A glutamate sits on a helix near the start of the target, a bacterial uracil-DNA glycosylase-like domain-containing protein. The binding site spans this helix, the following loop and a second helical stretch. Every structure and outcome here comes from computation, not experiment.

Target: MKPAAFVQELASYRFKDAFNPYADACPDFDTDEAPAIRCRNLEAVLDAAMVRGIHSFWIARDLGYRGGRRTGLALTDELHLAWHADLLGTAPLCRATKGPPVAERTASVVWRMLKSIEQPIFLWNVFPFHPHAAGQPMTNRCHTKSERLACKPLLEALIAALKPKHLVAIGRDAQSALADLDLDATAVRHPSYGGQNEFVGALEALYSVQGRSAPQTQLHLL

Starting nanobody: QVQLQESGGGLVQAGGSLKLSCTASGLTLSTSYVGWFRQIARKKREFVASITGILGLTNYLDSVKGRFIISRDDAKNTLYLQMNSLKPEDTAVYYCAAGRGGIGGGDGDPYDYWGQGTQVTVSS

Predicted starting complex, target first:
Amino acid sequence: MKPAAFVQELASYRFKDAFNPYADACPDFDTDEAPAIRCRNLEAVLDAAMVRGIHSFWIARDLGYRGGRRTGLALTDELHLAWHADLLGTAPLCRATKGPPVAERTASVVWRMLKSIEQPIFLWNVFPFHPHAAGQPMTNRCHTKSERLACKPLLEALIAALKPKHLVAIGRDAQSALADLDLDATAVRHPSYGGQNEFVGALEALYSVQGRSAPQTQLHLL
Amino acid sequence: QVQLQESGGGLVQAGGSLKLSCTASGLTLSTSYVGWFRQIARKKREFVASITGILGLTNYLDSVKGRFIISRDDAKNTLYLQMNSLKPEDTAVYYCAAGRGGIGGGDGDPYDYWGQGTQVTVSS
Repeated sequence: MKPAAFVQELASYRFKDAFNPYADACPDFDTDEAPAIRCRNLEAVLDAAMVRGIHSFWIARDLGYRGGRRTGLALTDELHLAWHADLLGTAPLCRATKGPPVAERTASVVWRMLKSIEQPIFLWNVFPFHPHAAGQPMTNRCHTKSERLACKPLLEALIAALKPKHLVAIGRDAQSALADLDLDATAVRHPSYGGQNEFVGALEALYSVQGRSAPQTQLHLL
Repeated sequence: QVQLQESGGGLVQAGGSLKLSCTASGLTLSTSYVGWFRQIARKKREFVASITGILGLTNYLDSVKGRFIISRDDAKNTLYLQMNSLKPEDTAVYYCAAGRGGIGGGDGDPYDYWGQGTQVTVSS
């Protein structure tokens, strides 16, 4: 699989009442180049993932309008683009939007946890687009069964190319959606709505990172 | 106008093979979501297989996986379904379907256009 071809396929998808960050631009906050920037961000992440190798996937349900819709990167808001680049050793990742950067609560918790883990982790969504209510583009809805079935081949292609040892479902809805696609994943509680401590505790146990003070790479640089 | 025309159906003995074709006019299959469905008498149509436009990523109904192969000839604007190791339960009318997106926010069907169908009958 070539990363550029995968991103081009992803950009060709269209769903009613869903924003495709690899093809669509929001007139309110996107630059004219936003879809191209988000495509390049994902290409850079995929290029690095294929070179470095991936231990596990973390898979959430859908892109959110404050995070992955803006950046083109699952579970990644604009404040964590540099952290994502450091995690996998990518080419620089760029903002696609105008005005001040926007934070997503889920991304902040996810990235604090990722900073403490030494394993290379690939981030994805069951539905890699932003589904919203009709006429309300700045809302989040659950993707439908037909939407996840249409996107199943994209996730299967990533699994076949990156060969992770583990799939981790971020939240019960993601776990249920993956099970519906016959994909076995270890579930952790979603960090939103009071789930933060359970999320962190489960992942610390899964990756055996209790007692570490800094990433291994950072320690060598000091 | 978009038209999809299926062909290649017929009678075959169990364990045999058939290859279905679907020729499109008014629509470029290589840039569309395309697939095959089947309808057993007095039942709802069920998904059989699909193929994406750029990477050629395929999806299959579990009961046909490993026996059926979806493919596309872009020069002929034609979709194929190679059906191997056919079983009597594969007996159905087979439909070609295509769409350019436009899936609704609910349980919308991604396919906007349908052929008239071709009968496949598998005898025991």

Numbering is sequential along each chain, not by an antibody scheme. Replaced residues are always the binder's, and the residues they touch are the target's. The starting nanobody is the first running best.

Problem: Threonine goes in place of Ile54, which packs against Gln8 and Glu9, and alanine in place of Leu57, which rests on Pro153, Leu154 and Ala157. Where does this design land relative to the running best?

Solution: Far below it, with no reliable pose predicted. Shrinking both CDR2 side chains probably sacrifices nonpolar packing.

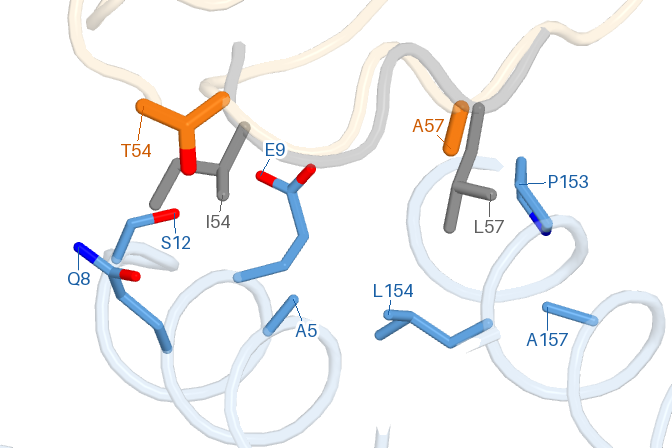
Thr54 and Ala57 near target Glu9 and Pro153, with old side chains gray, new ones orange and target residues blue. The close-ups each come from a single predicted structure, whose polar contacts are dashed; the text goes by what most predictions agree on, which may be fewer bonds.

Problem: Histidine goes in place of Gly53, which grazes Glu9, and aspartate in place of Gly102, which grazes Arg14. Would skipping this design mean missing a better binder?

Solution: No, predicted binding declines sharply, and no dependable pose emerges. The glycines' faint contacts do not explain why.

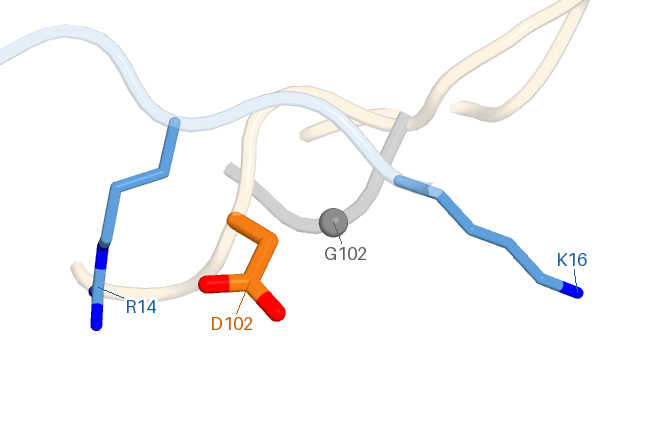
Asp102 with target Arg14 and Lys16.

Problem: Serine goes in place of Thr52, which packs against and hydrogen-bonds to Glu9, and leucine in place of Gly106, which brushes Thr144 and Ser146. Gain or loss?

Solution: A large predicted gain, and the new running best. The pose shifts, and binder Ile103 loses its packing on Phe15. Ser52 keeps the Glu9 bond, while Leu106 lies against Leu149 and Ala150 and hydrogen-bonds to Ser146 through its backbone. Covering that nonpolar patch plausibly helps, though neither replacement is tested alone.

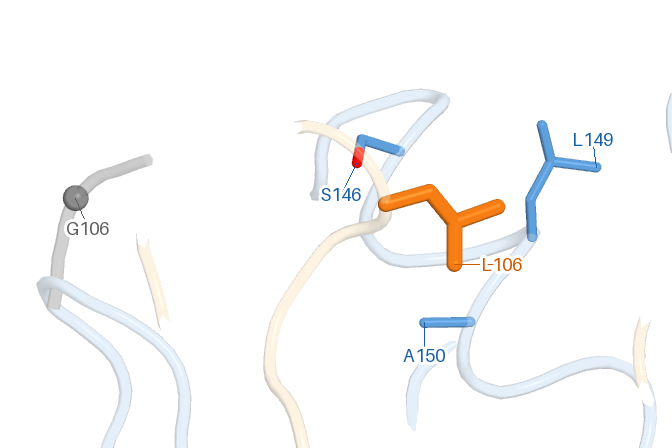
Leu106 with target Ser146, Leu149 and Ala150.

Problem: Arginine goes in place of Gly101, which skims Ser12, and tyrosine in place of Ile103, which skims Tyr13, Arg14 and Phe15. Good idea or bad?

Solution: Neither; predicted binding holds steady, and the running best stays. Both pack against Arg14, and Tyr103 also against Phe15. Bringing two arginines together may offset the added contact.

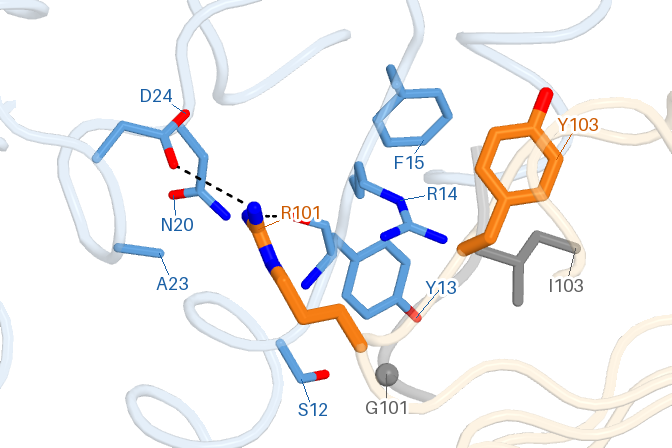
Arg101 and Tyr103 with target Arg14 and Phe15.

Problem: Leucine goes in place of Ile54, which packs against Ala5, Gln8 and Glu9. Isoleucine goes in place of Thr58, and prolines in place of Gly101 and Gly105, all at positions of slight contact. Would the binder hold more firmly?

Solution: No, far less firmly by prediction, with no credible pose. The prolines may distort CDR3, but four simultaneous replacements obscure the cause.

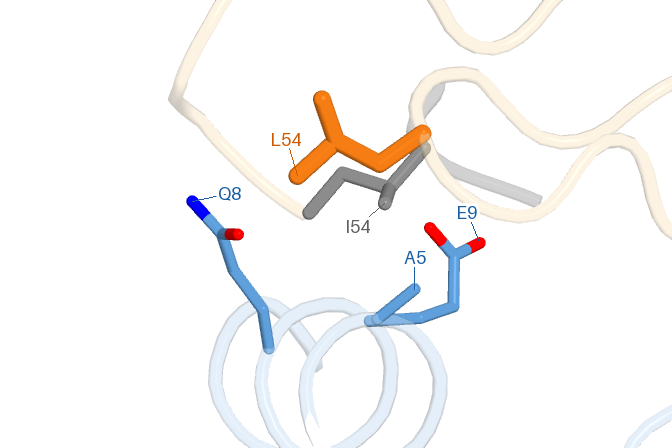
Leu54 with target Ala5, Gln8 and Glu9.

Problem: Isoleucine goes in place of Leu57, on the Pro153 patch, and arginine in place of Asn59, which hydrogen-bonds to Leu149's backbone. Isoleucine also goes in place of Gly99, which has no steady contact, and tyrosine in place of Ile103, lightly touching Phe15. Is this an improvement?

Solution: No, it is a large predicted step backward, without a trustworthy pose. Tyr103 was tolerated earlier, so suspicion falls on the others; arginine may be too long to reproduce Asn59's bond.

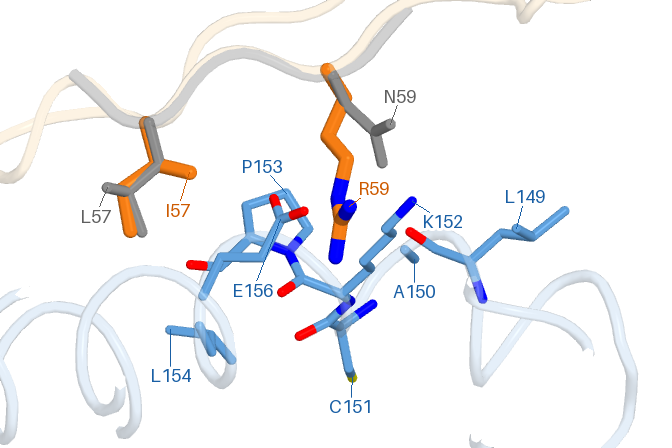
Ile57 and Arg59 with target Leu149, Pro153 and Leu154.

Problem: Tryptophan goes in place of Tyr33, which grazes Tyr13 and Ala150. Arginines go in place of Gly53 and Gly101, and tyrosine in place of Ile103, all making only faint contact. Where does this design land?

Solution: Above the running best in the prediction, so it takes over. Trp33 packs against Tyr13 and hydrogen-bonds to Ser12. Arg101, though near the like-charged Arg14, bonds to Tyr13's backbone and forms a salt bridge with Asp24. Arg53 and Tyr103 make little contact. Since Arg101 and Tyr103 were neutral as a pair, the larger ring at 33 is a plausible but unproven contributor.

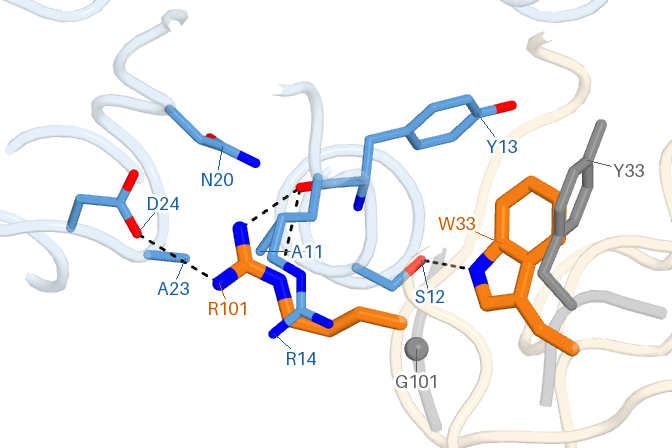
Arg101 and Trp33 with target Ser12, Tyr13, Arg14 and Asp24.

Problem: Lysine goes in place of Ser52, which bonds to Glu9, and tyrosine in place of Arg101, which pairs with Asp24. Would skipping this design mean missing a better binder?

Solution: No, predicted binding falls steeply, and the pose becomes uncertain. Lysine complements Glu9's charge but may not fit, and tyrosine cannot form the salt bridge.

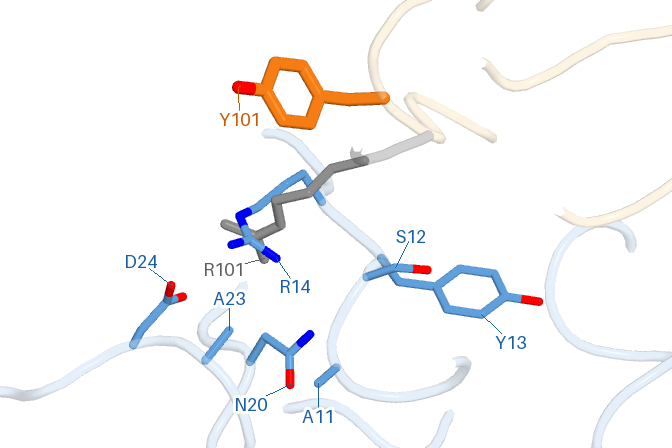
Tyr101 with target Ser12, Arg14 and Asp24.

Problem: Lysine goes in place of Ile54 and tyrosine in place of Leu55, both packed around Ala5 and Glu9. Tyrosine also goes in place of Leu57, on Pro153 and Leu154, and histidine in place of Arg101, beside Arg14. Gain or loss?

Solution: A heavy predicted loss, with no convincing pose. Charge and bulky rings may disrupt CDR2's close fit, though no replacement is isolated.

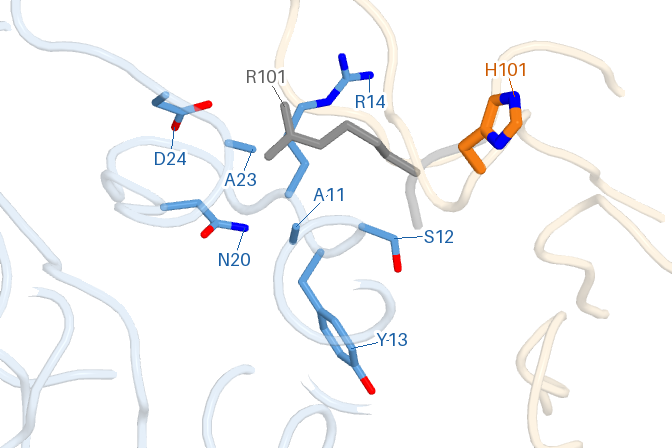
His101 with target Ser12, Arg14 and Asp24.

Problem: Proline goes in place of Gly108, which has no steady contact, and glycine in place of Pro110, which brushes Arg14. Good idea or bad?

Solution: Good; predicted affinity rises, making this the running best. Neither new residue steadily touches the target, while binder Gly102 loses a backbone bond to Ser12 and Leu106 loses packing on Ser146. Contacts do not explain the gain; moving the proline may favor a suitable CDR3 shape.

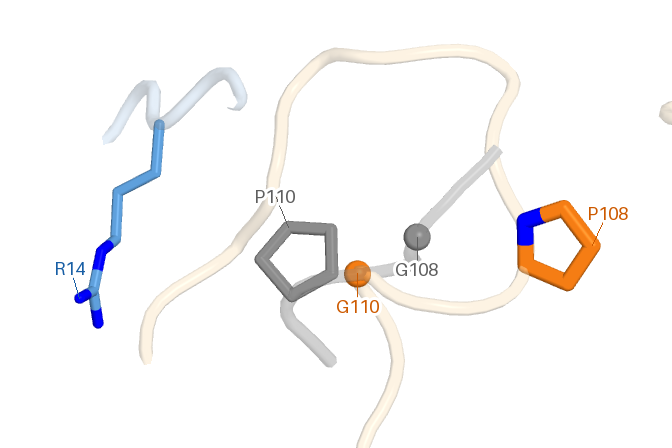
Pro108 and Gly110 with target Arg14.

Problem: Aspartate goes in place of Ser52, which bonds to Glu9, and threonine in place of Ile54, which lies against Ala5, Gln8 and Glu9. Would the binder hold more firmly?

Solution: No, much less firmly in the model. Thr54 keeps those contacts and adds a hydrogen bond to Glu9. Asp52 loses the serine's bond and sets a negative charge beside Glu9, making repulsion the likelier cause.

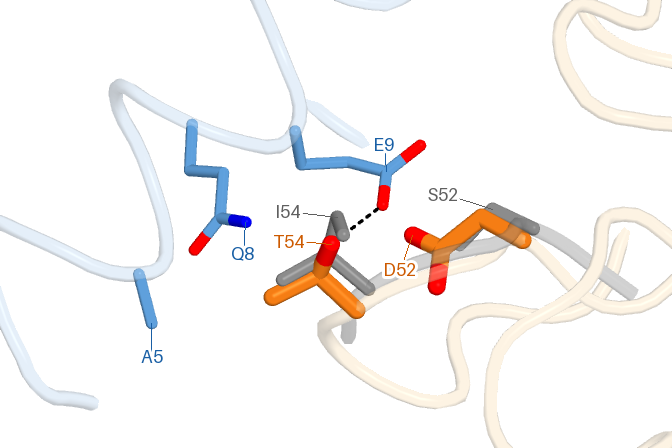
Asp52 and Thr54 with target Ala5, Gln8 and Glu9.

Problem: Asparagine goes in place of Leu55, which packs against Ala5, Phe6 and Glu9, and phenylalanine in place of Gly104, which skims Tyr13, Phe15 and Ala150. Is this an improvement?

Solution: No, it is predicted to be far worse, with no settled pose. A polar amide probably suits Phe6 poorly, and the added ring may lack room.

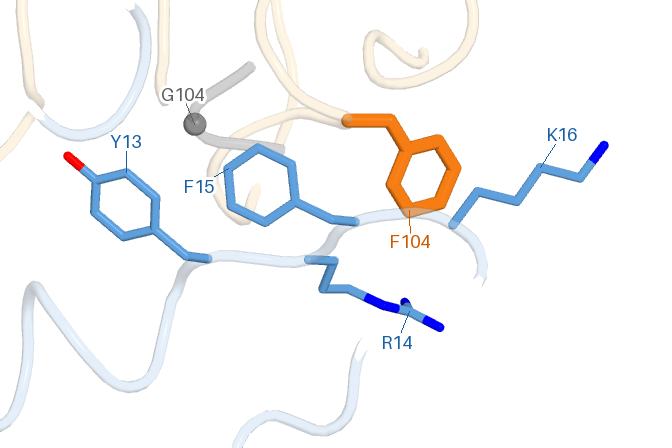
Phe104 with target Tyr13, Arg14 and Phe15.

Problem: Serine goes in place of Ile54, on Ala5, Gln8 and Glu9, and tyrosine in place of Leu106, on Leu149 and Ala150. Where does this design land?

Solution: Far below the running best, as modelled. Ser54 loses Ala5, and Tyr106 trades Leu149 for Ser146. Binder Gly102 regains its Ser12 bond, but Asn59 lets go of Leu149 and Pro153. The grip on both helices appears to loosen.

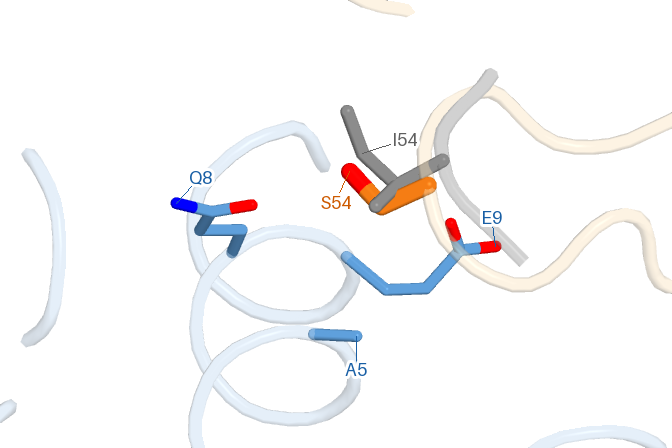
Ser54 with target Ala5, Gln8 and Glu9.

Problem: Proline goes in place of Arg53, which grazes Glu9 and Ser12, and arginine in place of Tyr103, which packs against Arg14 and Phe15 and bonds backbone to backbone with Arg14. Would skipping this design mean missing a better binder?

Solution: No, predicted binding is about the same, so the running best stays. Pro53 remains peripheral, Arg103 keeps the packing without the backbone bond, and binder Trp33 gains a bond to Ser12's backbone. Both positions seem tolerant.

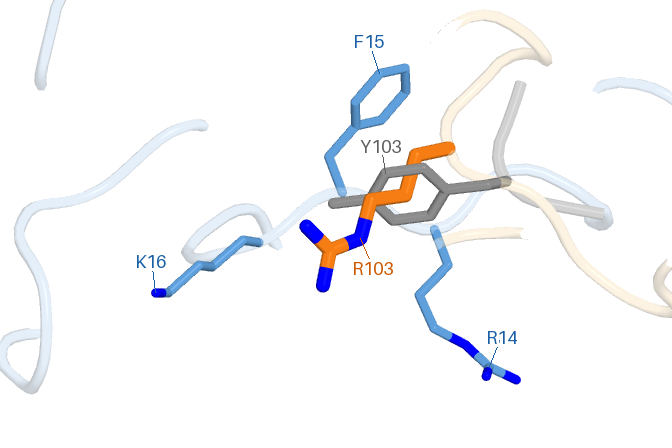
Arg103 with target Arg14, Phe15 and Lys16.

The overall best carries Trp33, Ser52, Arg53, Arg101, Tyr103, Leu106, Pro108 and Gly110. It is predicted to bind far better than the start, with a confidently modelled interface.

Final nanobody: QVQLQESGGGLVQAGGSLKLSCTASGLTLSTSWVGWFRQIARKKREFVASISRILGLTNYLDSVKGRFIISRDDAKNTLYLQMNSLKPEDTAVYYCAAGRRGYGGLDPDGYDYWGQGTQVTVSS

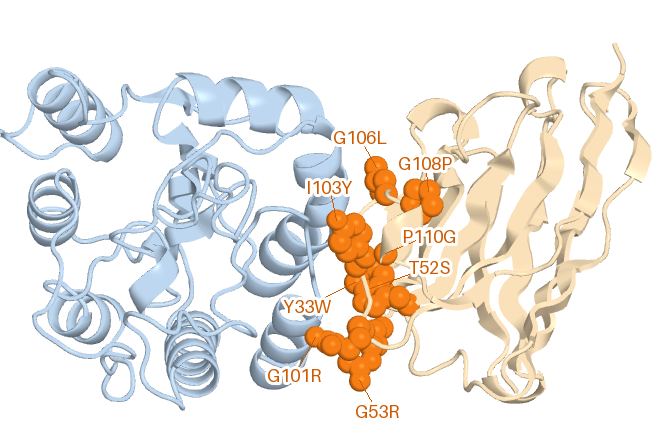
The final complex, target pale blue and binder pale orange, with changed side chains as orange spheres.

The predictions favor a small hydroxyl at binder position 52 for the target's Glu9, and aliphatic side chains on both helices: Ile54 and Leu55 around Ala5, Leu57 on Pro153 and Leu154, and Leu106 on Leu149 and Ala150. Asn59 supplies an amide for Leu149's backbone. Along the target's Ser12 to Phe15, they favor a large aromatic at 33, with room for long side chains at 101 and 103. Away from the interface, they favor Pro108 paired with Gly110.

Although these lessons rest on combined replacements, the predictions argue against charge at 52, polar or aromatic substitutes for the aliphatic anchors, and proline or bulk at binder glycines 104 and 105.